# Mutations in an antibody Fv directed at an arsenate reductase family protein

The site on this arsenate reductase family protein posed a mixed chemical problem. Helical leucines lay among glutamates and lysines, next to loops bearing a tyrosine and further acidic groups, so a binder had to cover nonpolar surface while accommodating charges of both signs. All structures and binding changes described here came from computer modelling, with no laboratory measurement.

Target sequence: MTPLFLQYPACSTCQKAKKWLIENNIEYTNRLIVEDNPTVEELKAWIPRSGLPIKKFFNTSGLVYKELKLSEKLPSMTEEEQIALLATNGKLVKRPLVVTDSFVLVGFKPDEWEKLK

Starting Fv: VH: DVQLQESGPSLVKPSQTLSLTCSVTGDSISYTQNSWIRKFPGNRLEYMGYVLVAGITGYNPSLKSRISITRDTSKNQYYLDLNSVTTEDTATYYCANQNLKYWGQGTLVTVSA VL: DIVLTQSPATLSVTPGNSVSLSCRASQSVDYELHWYQQKSHESPRLLIKAVSRLMSGIPSRFSGSGSGTDFTLSINSVETEDFGMYFCQQDYNNDLTFGGGTKLEIK

Co-folded model of the target and the binder:
Amino acid sequence: MTPLFLQYPACSTCQKAKKWLIENNIEYTNRLIVEDNPTVEELKAWIPRSGLPIKKFFNTSGLVYKELKLSEKLPSMTEEEQIALLATNGKLVKRPLVVTDSFVLVGFKPDEWEKLK
Amino acid sequence: DVQLQESGPSLVKPSQTLSLTCSVTGDSISYTQNSWIRKFPGNRLEYMGYVLVAGITGYNPSLKSRISITRDTSKNQYYLDLNSVTTEDTATYYCANQNLKYWGQGTLVTVSA
Amino acid sequence: DIVLTQSPATLSVTPGNSVSLSCRASQSVDYELHWYQQKSHESPRLLIKAVSRLMSGIPSRFSGSGSGTDFTLSINSVETEDFGMYFCQQDYNNDLTFGGGTKLEIK
């Protein structure tokens, strides 16, 4: 299976993750997370597969997150509403993501990314 | 097929509130980005703002003191209110959803004494 | 506000010839630049998303290119159905603006 790598080219963390994949000879399918953003159906599958709470999928340091004041609004939203929100704008989604058939990695953490080897 | 239709007055007097309705068929507005755009005489387009899930809104800063975008998911409708209009607000108003993928036909609103 | 400047304002072309329409941004919009077509008495229609991604149902004679501040919409072998207005639009940093448009008309 070929990992799906969702990234934003201007993001320095995504650039580091891309370099790590290349240096470790890991093949991947590239996907531009802003231009080709995750769908509701994908997020419904990916969030449980990550083993992480849905909040970890939000780009909390991002401009859109801050301008919409989502830190104040998310606690009152259902998970279904939060997934819908993530699917409206790829800038809200934490990047990079790696998606495989068995696991999903959120953000670049080299120790956790060793699973790809 | 997703279809959007604008409705409301074609003539509004200065200083009044311009109120428009967008009626959507063929898909639910509950989880989409629901937007208003206007086209001035001379073909200039201006993005006005949107309403999202949970009533989250984003407005064009030039309009933020005068604009309100709301929704009623039980009617599958969303609304534009623009306060304190002037003749400079004369434009064709469009509703659009799903990140400007689907557009209504547009409605001309004239602001005149 | 990010200003999008489209040129030329009007482009006259004989069907069968190819054209290029320009959109220049006042600052970088990365790849967040989109193209719309609006024919007389119709609503805008999204043609190309994210510089070069052709929407479903749009003829392959349309293509987009560019990055950062300079973008181009190309139409190979213009057909009579292609005449109308073309707008670029950017949504970088939650700031959404349109260009002034290019009118494509028969020569």

Numbering runs sequentially along each chain, without an antibody numbering scheme. Binder residues are labelled VH or VL, and unlabelled residues belong to the target.

At the start, VH CDR-H2 rested on the helical surface, with VH Val53 against Glu81 and Leu85 and VH Ile56 against Leu68, Lys73 and Leu85. VL made more polar contacts, including a salt bridge from VL Glu32 to Lys91. Each trial was built on, and compared with, the best design so far.

Trial 1. VH p.Val53Arg, VL p.Asp30Leu and VL p.Ala50Asn were together predicted to be strongly deleterious and were discarded. VH Val53 had packed against Glu81 and Leu85, VL Ala50 had met Glu35, and VL Asp30 had grazed Tyr8 and Ala10. The variant could not be placed reliably, leaving its contacts unknown. A long, charged arginine may have fitted poorly beside Leu85, but its effect was not isolated.

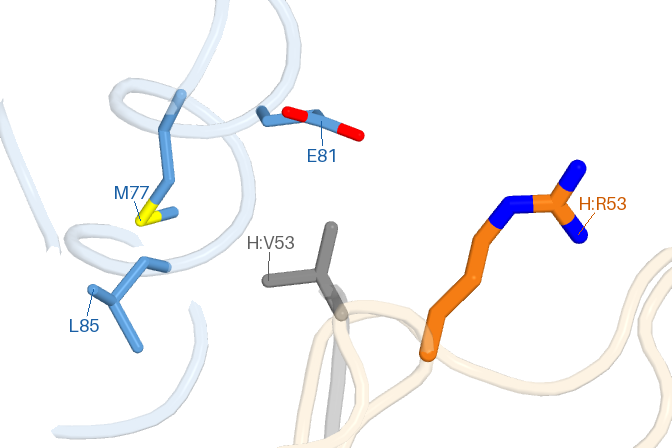
VH p.Val53Arg overlaid on the earlier pose near Met77, Glu81 and Leu85, with the old side chain gray, the new one orange and target residues blue. Here and below, any dashes link polar atoms that lie close in one sampled model; a bond that most other predictions lack is treated as absent in the text.

Trial 2. The combination of VH p.Tyr50Ile, VH p.Ile56Glu and VL p.Asn93Met was predicted to bind far more weakly and was dropped. Again, no dependable binding geometry emerged. VH Tyr50 and VL Asn93 had made only marginal contacts, whereas VH Ile56 had covered Leu68 and Leu85. Placing a carboxylate against those leucines was a plausible cost, even with Lys73 nearby.

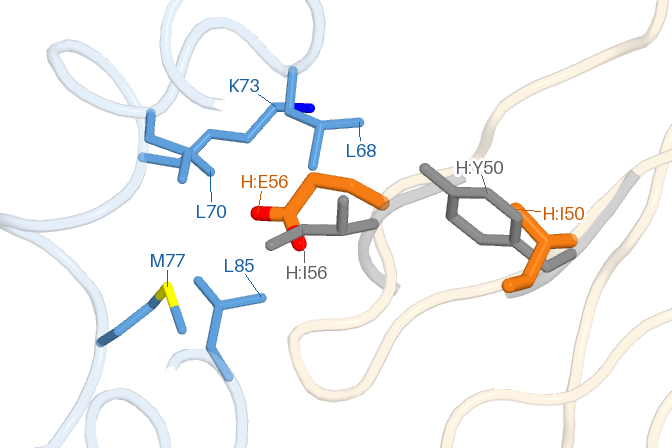
VH p.Ile56Glu and VH p.Tyr50Ile overlaid on the earlier pose near Leu68, Lys73 and Leu85.

Trial 3. For VH p.Leu52Met, VH p.Val53Ile and VL p.Arg53Gln, the predicted effect was strongly negative, and none was kept. VH Met52 packed more closely on Leu85 and Thr88, and VH Ile53 exchanged Glu81 for Ala84, but neighbouring contacts with Met77 and Lys73 disappeared. In CDR-L2, VL Gln53 lost the arginine's salt bridge to Asp36 and hydrogen bond to the Glu35 backbone. Either the shifted packing or the lost polar contacts could have been responsible.

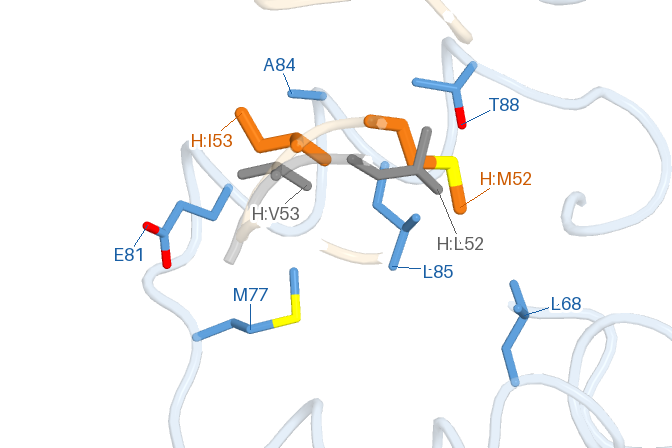
VH p.Val53Ile and VH p.Leu52Met beside Glu81, Ala84, Leu85 and Thr88.

Trial 4. VL p.Tyr92His, in CDR-L3, was predicted to be neutral and was not adopted. Like the tyrosine, the smaller, more polar ring only brushed Tyr8 and Lys91.

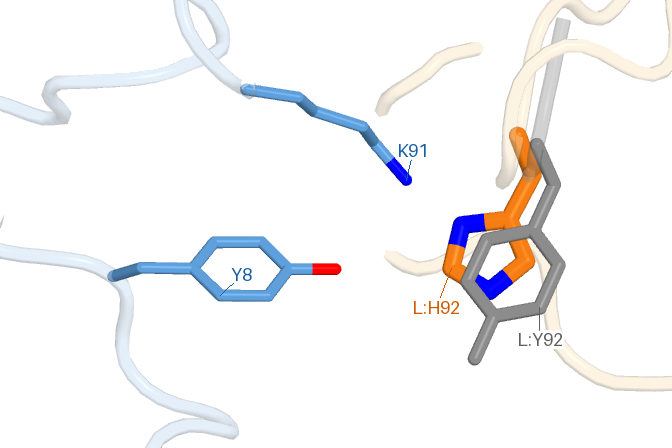
VL p.Tyr92His beside Tyr8 and Lys91.

Trial 5. VL p.Tyr92Phe was predicted to be tolerated without gain, so the starting design remained in place. Removing the hydroxyl left the same faint contacts, suggesting that this group contributed little.

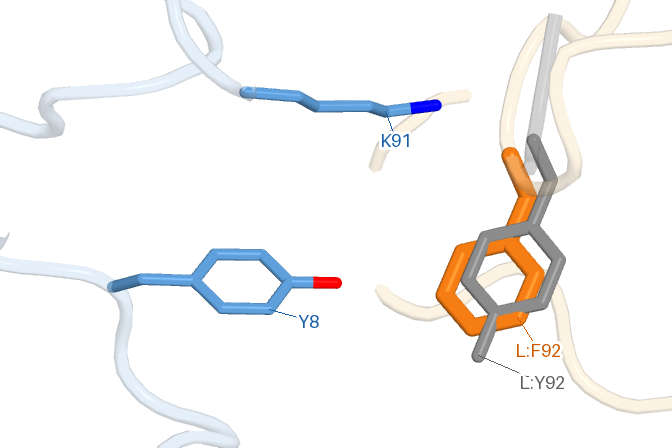
VL p.Tyr92Phe with Tyr8 and Lys91.

Trial 6. VL p.Tyr92Lys was predicted to be beneficial and gave the new best design so far. The lysine grazed only Lys91, while VL Asp30 gained packing against Ala10. Replacing a ring with a flexible chain may have let nearby residues settle, but the lysine's own contacts did not explain the gain.

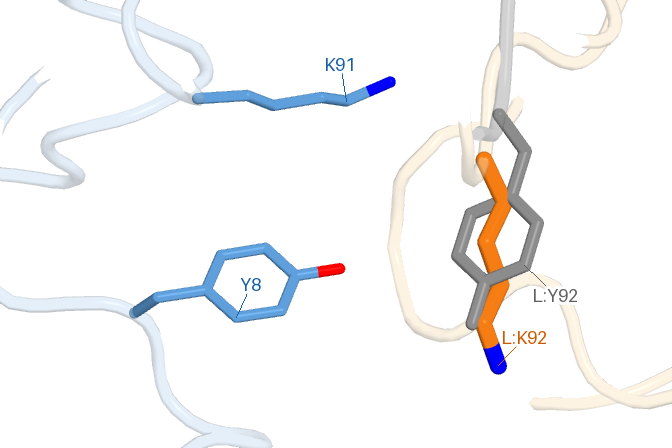
VL p.Tyr92Lys near Tyr8 and Lys91.

Trial 7. Together, VH p.Leu52Tyr, VH p.Asn99Gly and VL p.Tyr31His were predicted to be severely damaging and were set aside. VH Tyr52 packed on Leu68, Leu85 and Thr88 and hydrogen-bonded to Thr88, but VH Ile56 lost Met77 and Leu85. The glycine gave up the CDR-H3 hydrogen bond to the Thr88 backbone, and VL His31 lacked the tyrosine's packing on Pro9. The new ring's contacts apparently could not offset these losses.

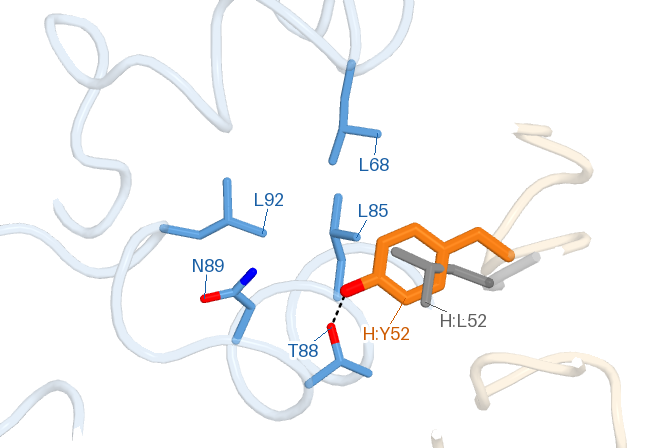
VH p.Leu52Tyr among Leu68, Leu85 and Thr88.

Trial 8. VH p.Ile56Leu had a neutral predicted effect and was not retained. The isoleucine had covered Leu68, Met77 and Leu85, whereas the leucine lay against Lys73 and Leu85. An aliphatic side chain of the same size seemed able to serve this patch despite different branching.

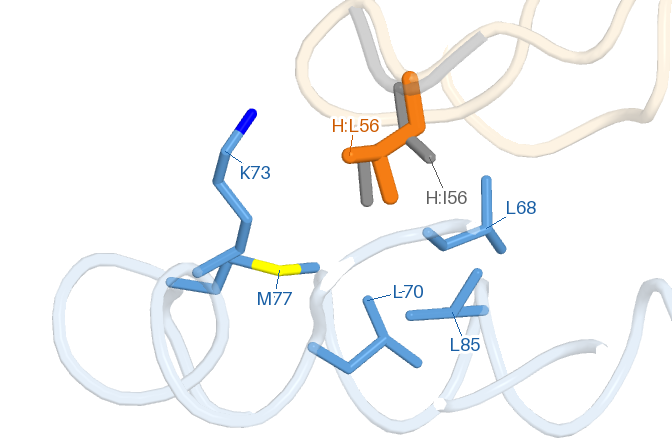
VH p.Ile56Leu near Leu68, Lys73, Met77 and Leu85.

Trial 9. With VH p.Val53Tyr alone, the Fv was predicted to bind much more weakly, and the valine stayed. The tyrosine kept contact with Glu81 but lost Leu85, and both VH Ala54 and VH Ile56 came away from Met77. The ring was probably too bulky for CDR-H2 to lie closely against the target.

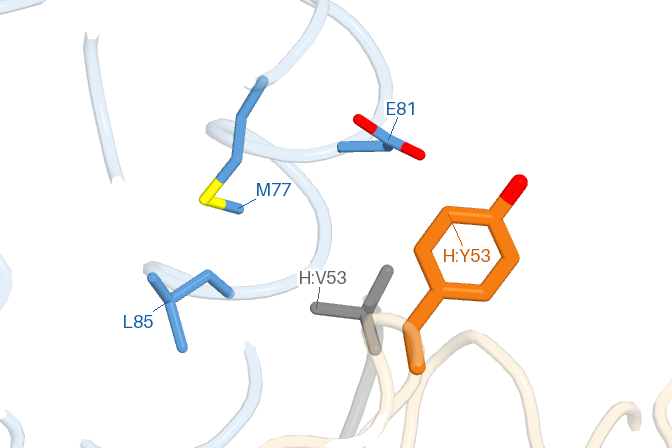
VH p.Val53Tyr beside Met77, Glu81 and Leu85.

Trial 10. VH p.Gln33Thr, VH p.Ile56Arg and VL p.Tyr31Val were jointly predicted to be highly deleterious and were rejected. The model found no convincing placement. Previously, VH Gln33 had skimmed Thr88, VL Tyr31 had packed on Pro9 and VH Ile56 had covered the nonpolar patch. Either charge at VH position 56 had now accompanied a large predicted loss, consistent with a hydrophobic preference, although neither was tested alone.

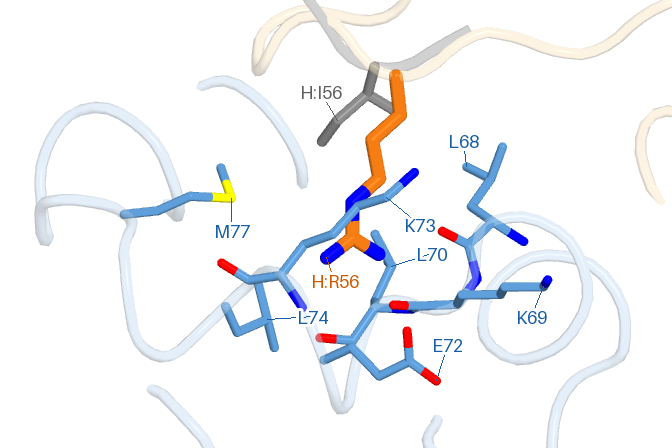
VH p.Ile56Arg overlaid on the earlier pose near Leu68, Lys73 and Met77.

Trial 11. The framework mutation VL p.Lys49Phe was predicted to be damaging and was not kept. Both side chains packed against Glu35, but the variant lost VL contacts with Pro9, Ala10 and Lys91. A flexible, positive side chain probably suited this acidic neighbour better than a rigid, nonpolar ring.

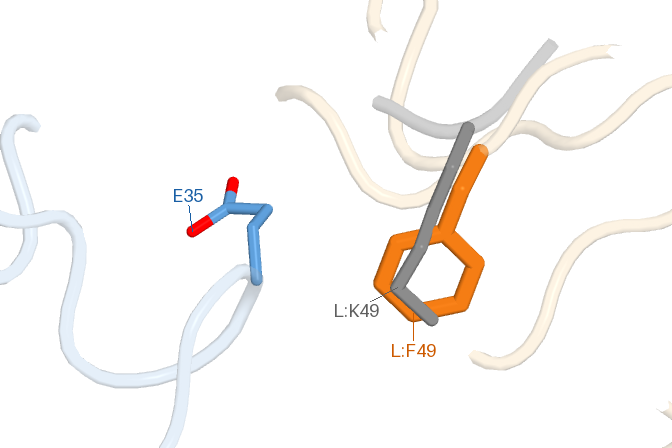
VL p.Lys49Phe beside Glu35.

Trial 12. VH p.Gly58Ala was predicted to bind more tightly and was carried forward. The glycine had made no lasting contact, while the alanine just reached Leu68; VL Asp30 lost its packing on Ala10. The methyl group may have extended the nonpolar surface or stiffened the backbone, since so light a contact was an incomplete explanation.

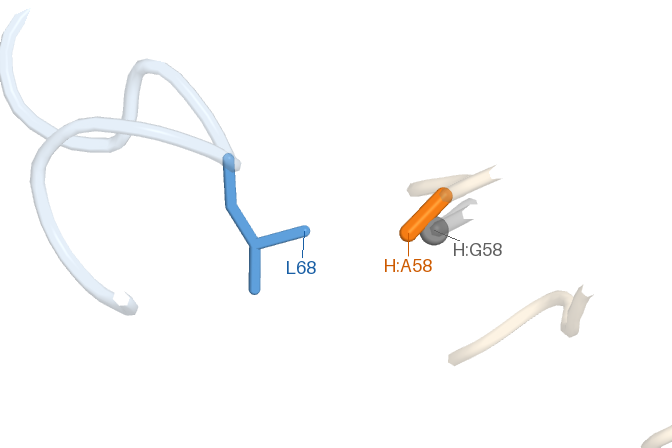
VH p.Gly58Ala near Leu68.

Trial 13. VH p.Leu52Val, VH p.Asn99His and VL p.Asp30Glu were together predicted to be advantageous, and all were carried forward. VH Val52 packed on Thr88, which the leucine had only grazed. VH His99 preserved the hydrogen bond to the Thr88 backbone and added packing on Asn89, while VL Glu30 maintained the hydrogen bond and packing with Tyr8. Elsewhere, VL Asp91 gained a salt bridge to Lys91, VH Val53 reached Ala84, and VH Tyr31 exchanged Glu80 for Val40. Existing bonds at the mutated positions thus survived alongside new packing, but no single mutation could be credited.

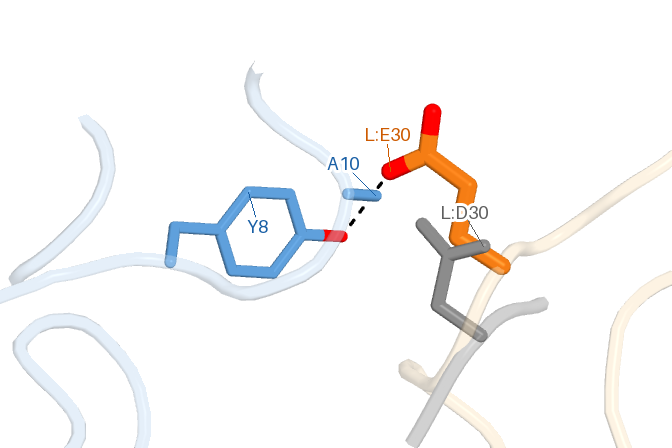
VL p.Asp30Glu beside Tyr8 and Ala10.

Trial 14. The set VH p.Thr32Val, VL p.Glu32Gln and VL p.Leu96Asp was predicted to be neutral and was not adopted. VH position 32 still only brushed Thr88, and VL position 96 stayed clear of the target. VL Gln32 lost the Lys91 salt bridge and Tyr8 hydrogen bond, but replaced a like-charge approach to Glu35 with a hydrogen bond. VL Tyr31 gained contacts as VL Asn94 lost its bonds to Glu67, so gains and losses may have cancelled.

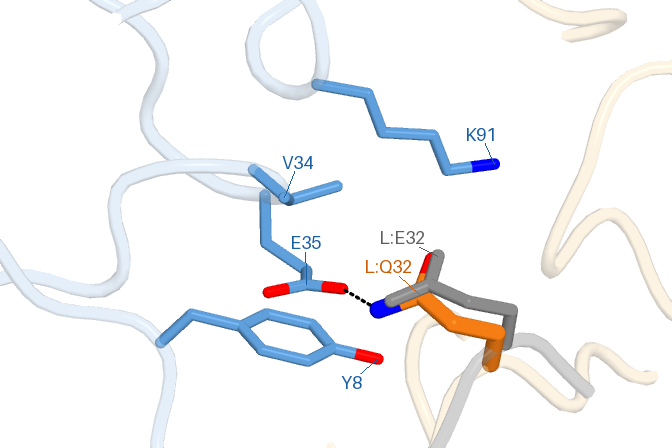
VL p.Glu32Gln among Tyr8, Glu35 and Lys91.

Trial 15. The predicted effect of VL p.Glu30Met was negative, and the glutamate was retained. The methionine packed on Ala10 but lost the hydrogen bond and packing with Tyr8, and the salt bridge from VL Asp91 to Lys91 also disappeared. A carboxylate bonded to Tyr8 may have helped position the surrounding polar contacts.

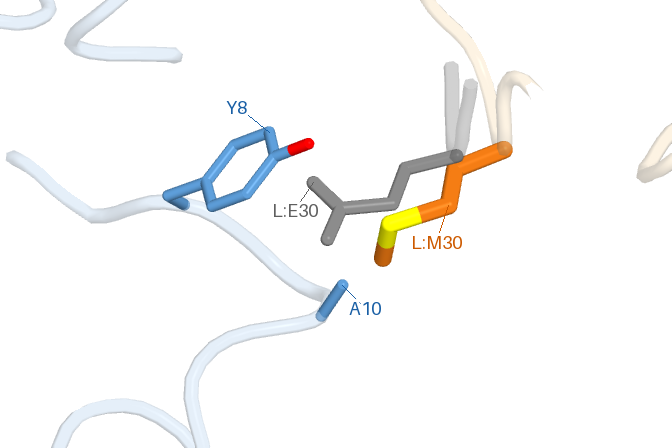
VL p.Glu30Met near Tyr8 and Ala10.

The best design overall came from trial 13 and carried VH p.Leu52Val, VH p.Gly58Ala, VH p.Asn99His, VL p.Asp30Glu and VL p.Tyr92Lys. It was predicted to bind far more tightly than the starting Fv, with a confidently modelled interface.

Final Fv: VH: DVQLQESGPSLVKPSQTLSLTCSVTGDSISYTQNSWIRKFPGNRLEYMGYVVVAGITAYNPSLKSRISITRDTSKNQYYLDLNSVTTEDTATYYCANQHLKYWGQGTLVTVSA VL: DIVLTQSPATLSVTPGNSVSLSCRASQSVEYELHWYQQKSHESPRLLIKAVSRLMSGIPSRFSGSGSGTDFTLSINSVETEDFGMYFCQQDKNNDLTFGGGTKLEIK

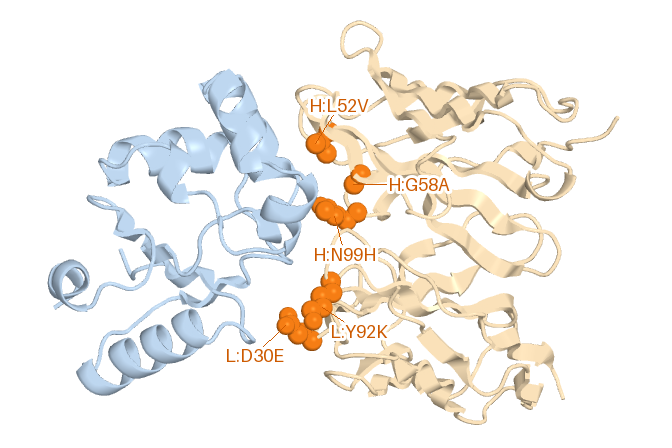
The final complex, with the target pale blue, the binder pale orange and side chains that differ from the start as orange spheres.

Overall, the predictions favored compact nonpolar side chains over the target's helices: valine at VH 53 against Leu85, isoleucine or leucine at VH 56, and alanine at VH 58 near Leu68. Around Thr88, they favored valine at VH 52 and a backbone hydrogen-bond partner at VH 99, though only in combined mutations. The polar side was best served by a carboxylate at VL 30 for Tyr8, lysine at VL 49 beside Glu35, and lysine rather than a ring at VL 92. The best design also kept VL Arg53 at the Glu35 backbone and VL Glu32 and VL Asp91 at Lys91, although glutamine at VL 32 was tolerated in combination. The predictions argued against a bulky ring at VH 53, nonpolar replacements at VL 30 or VL 49 and, less certainly, charge at VH 53 or VH 56.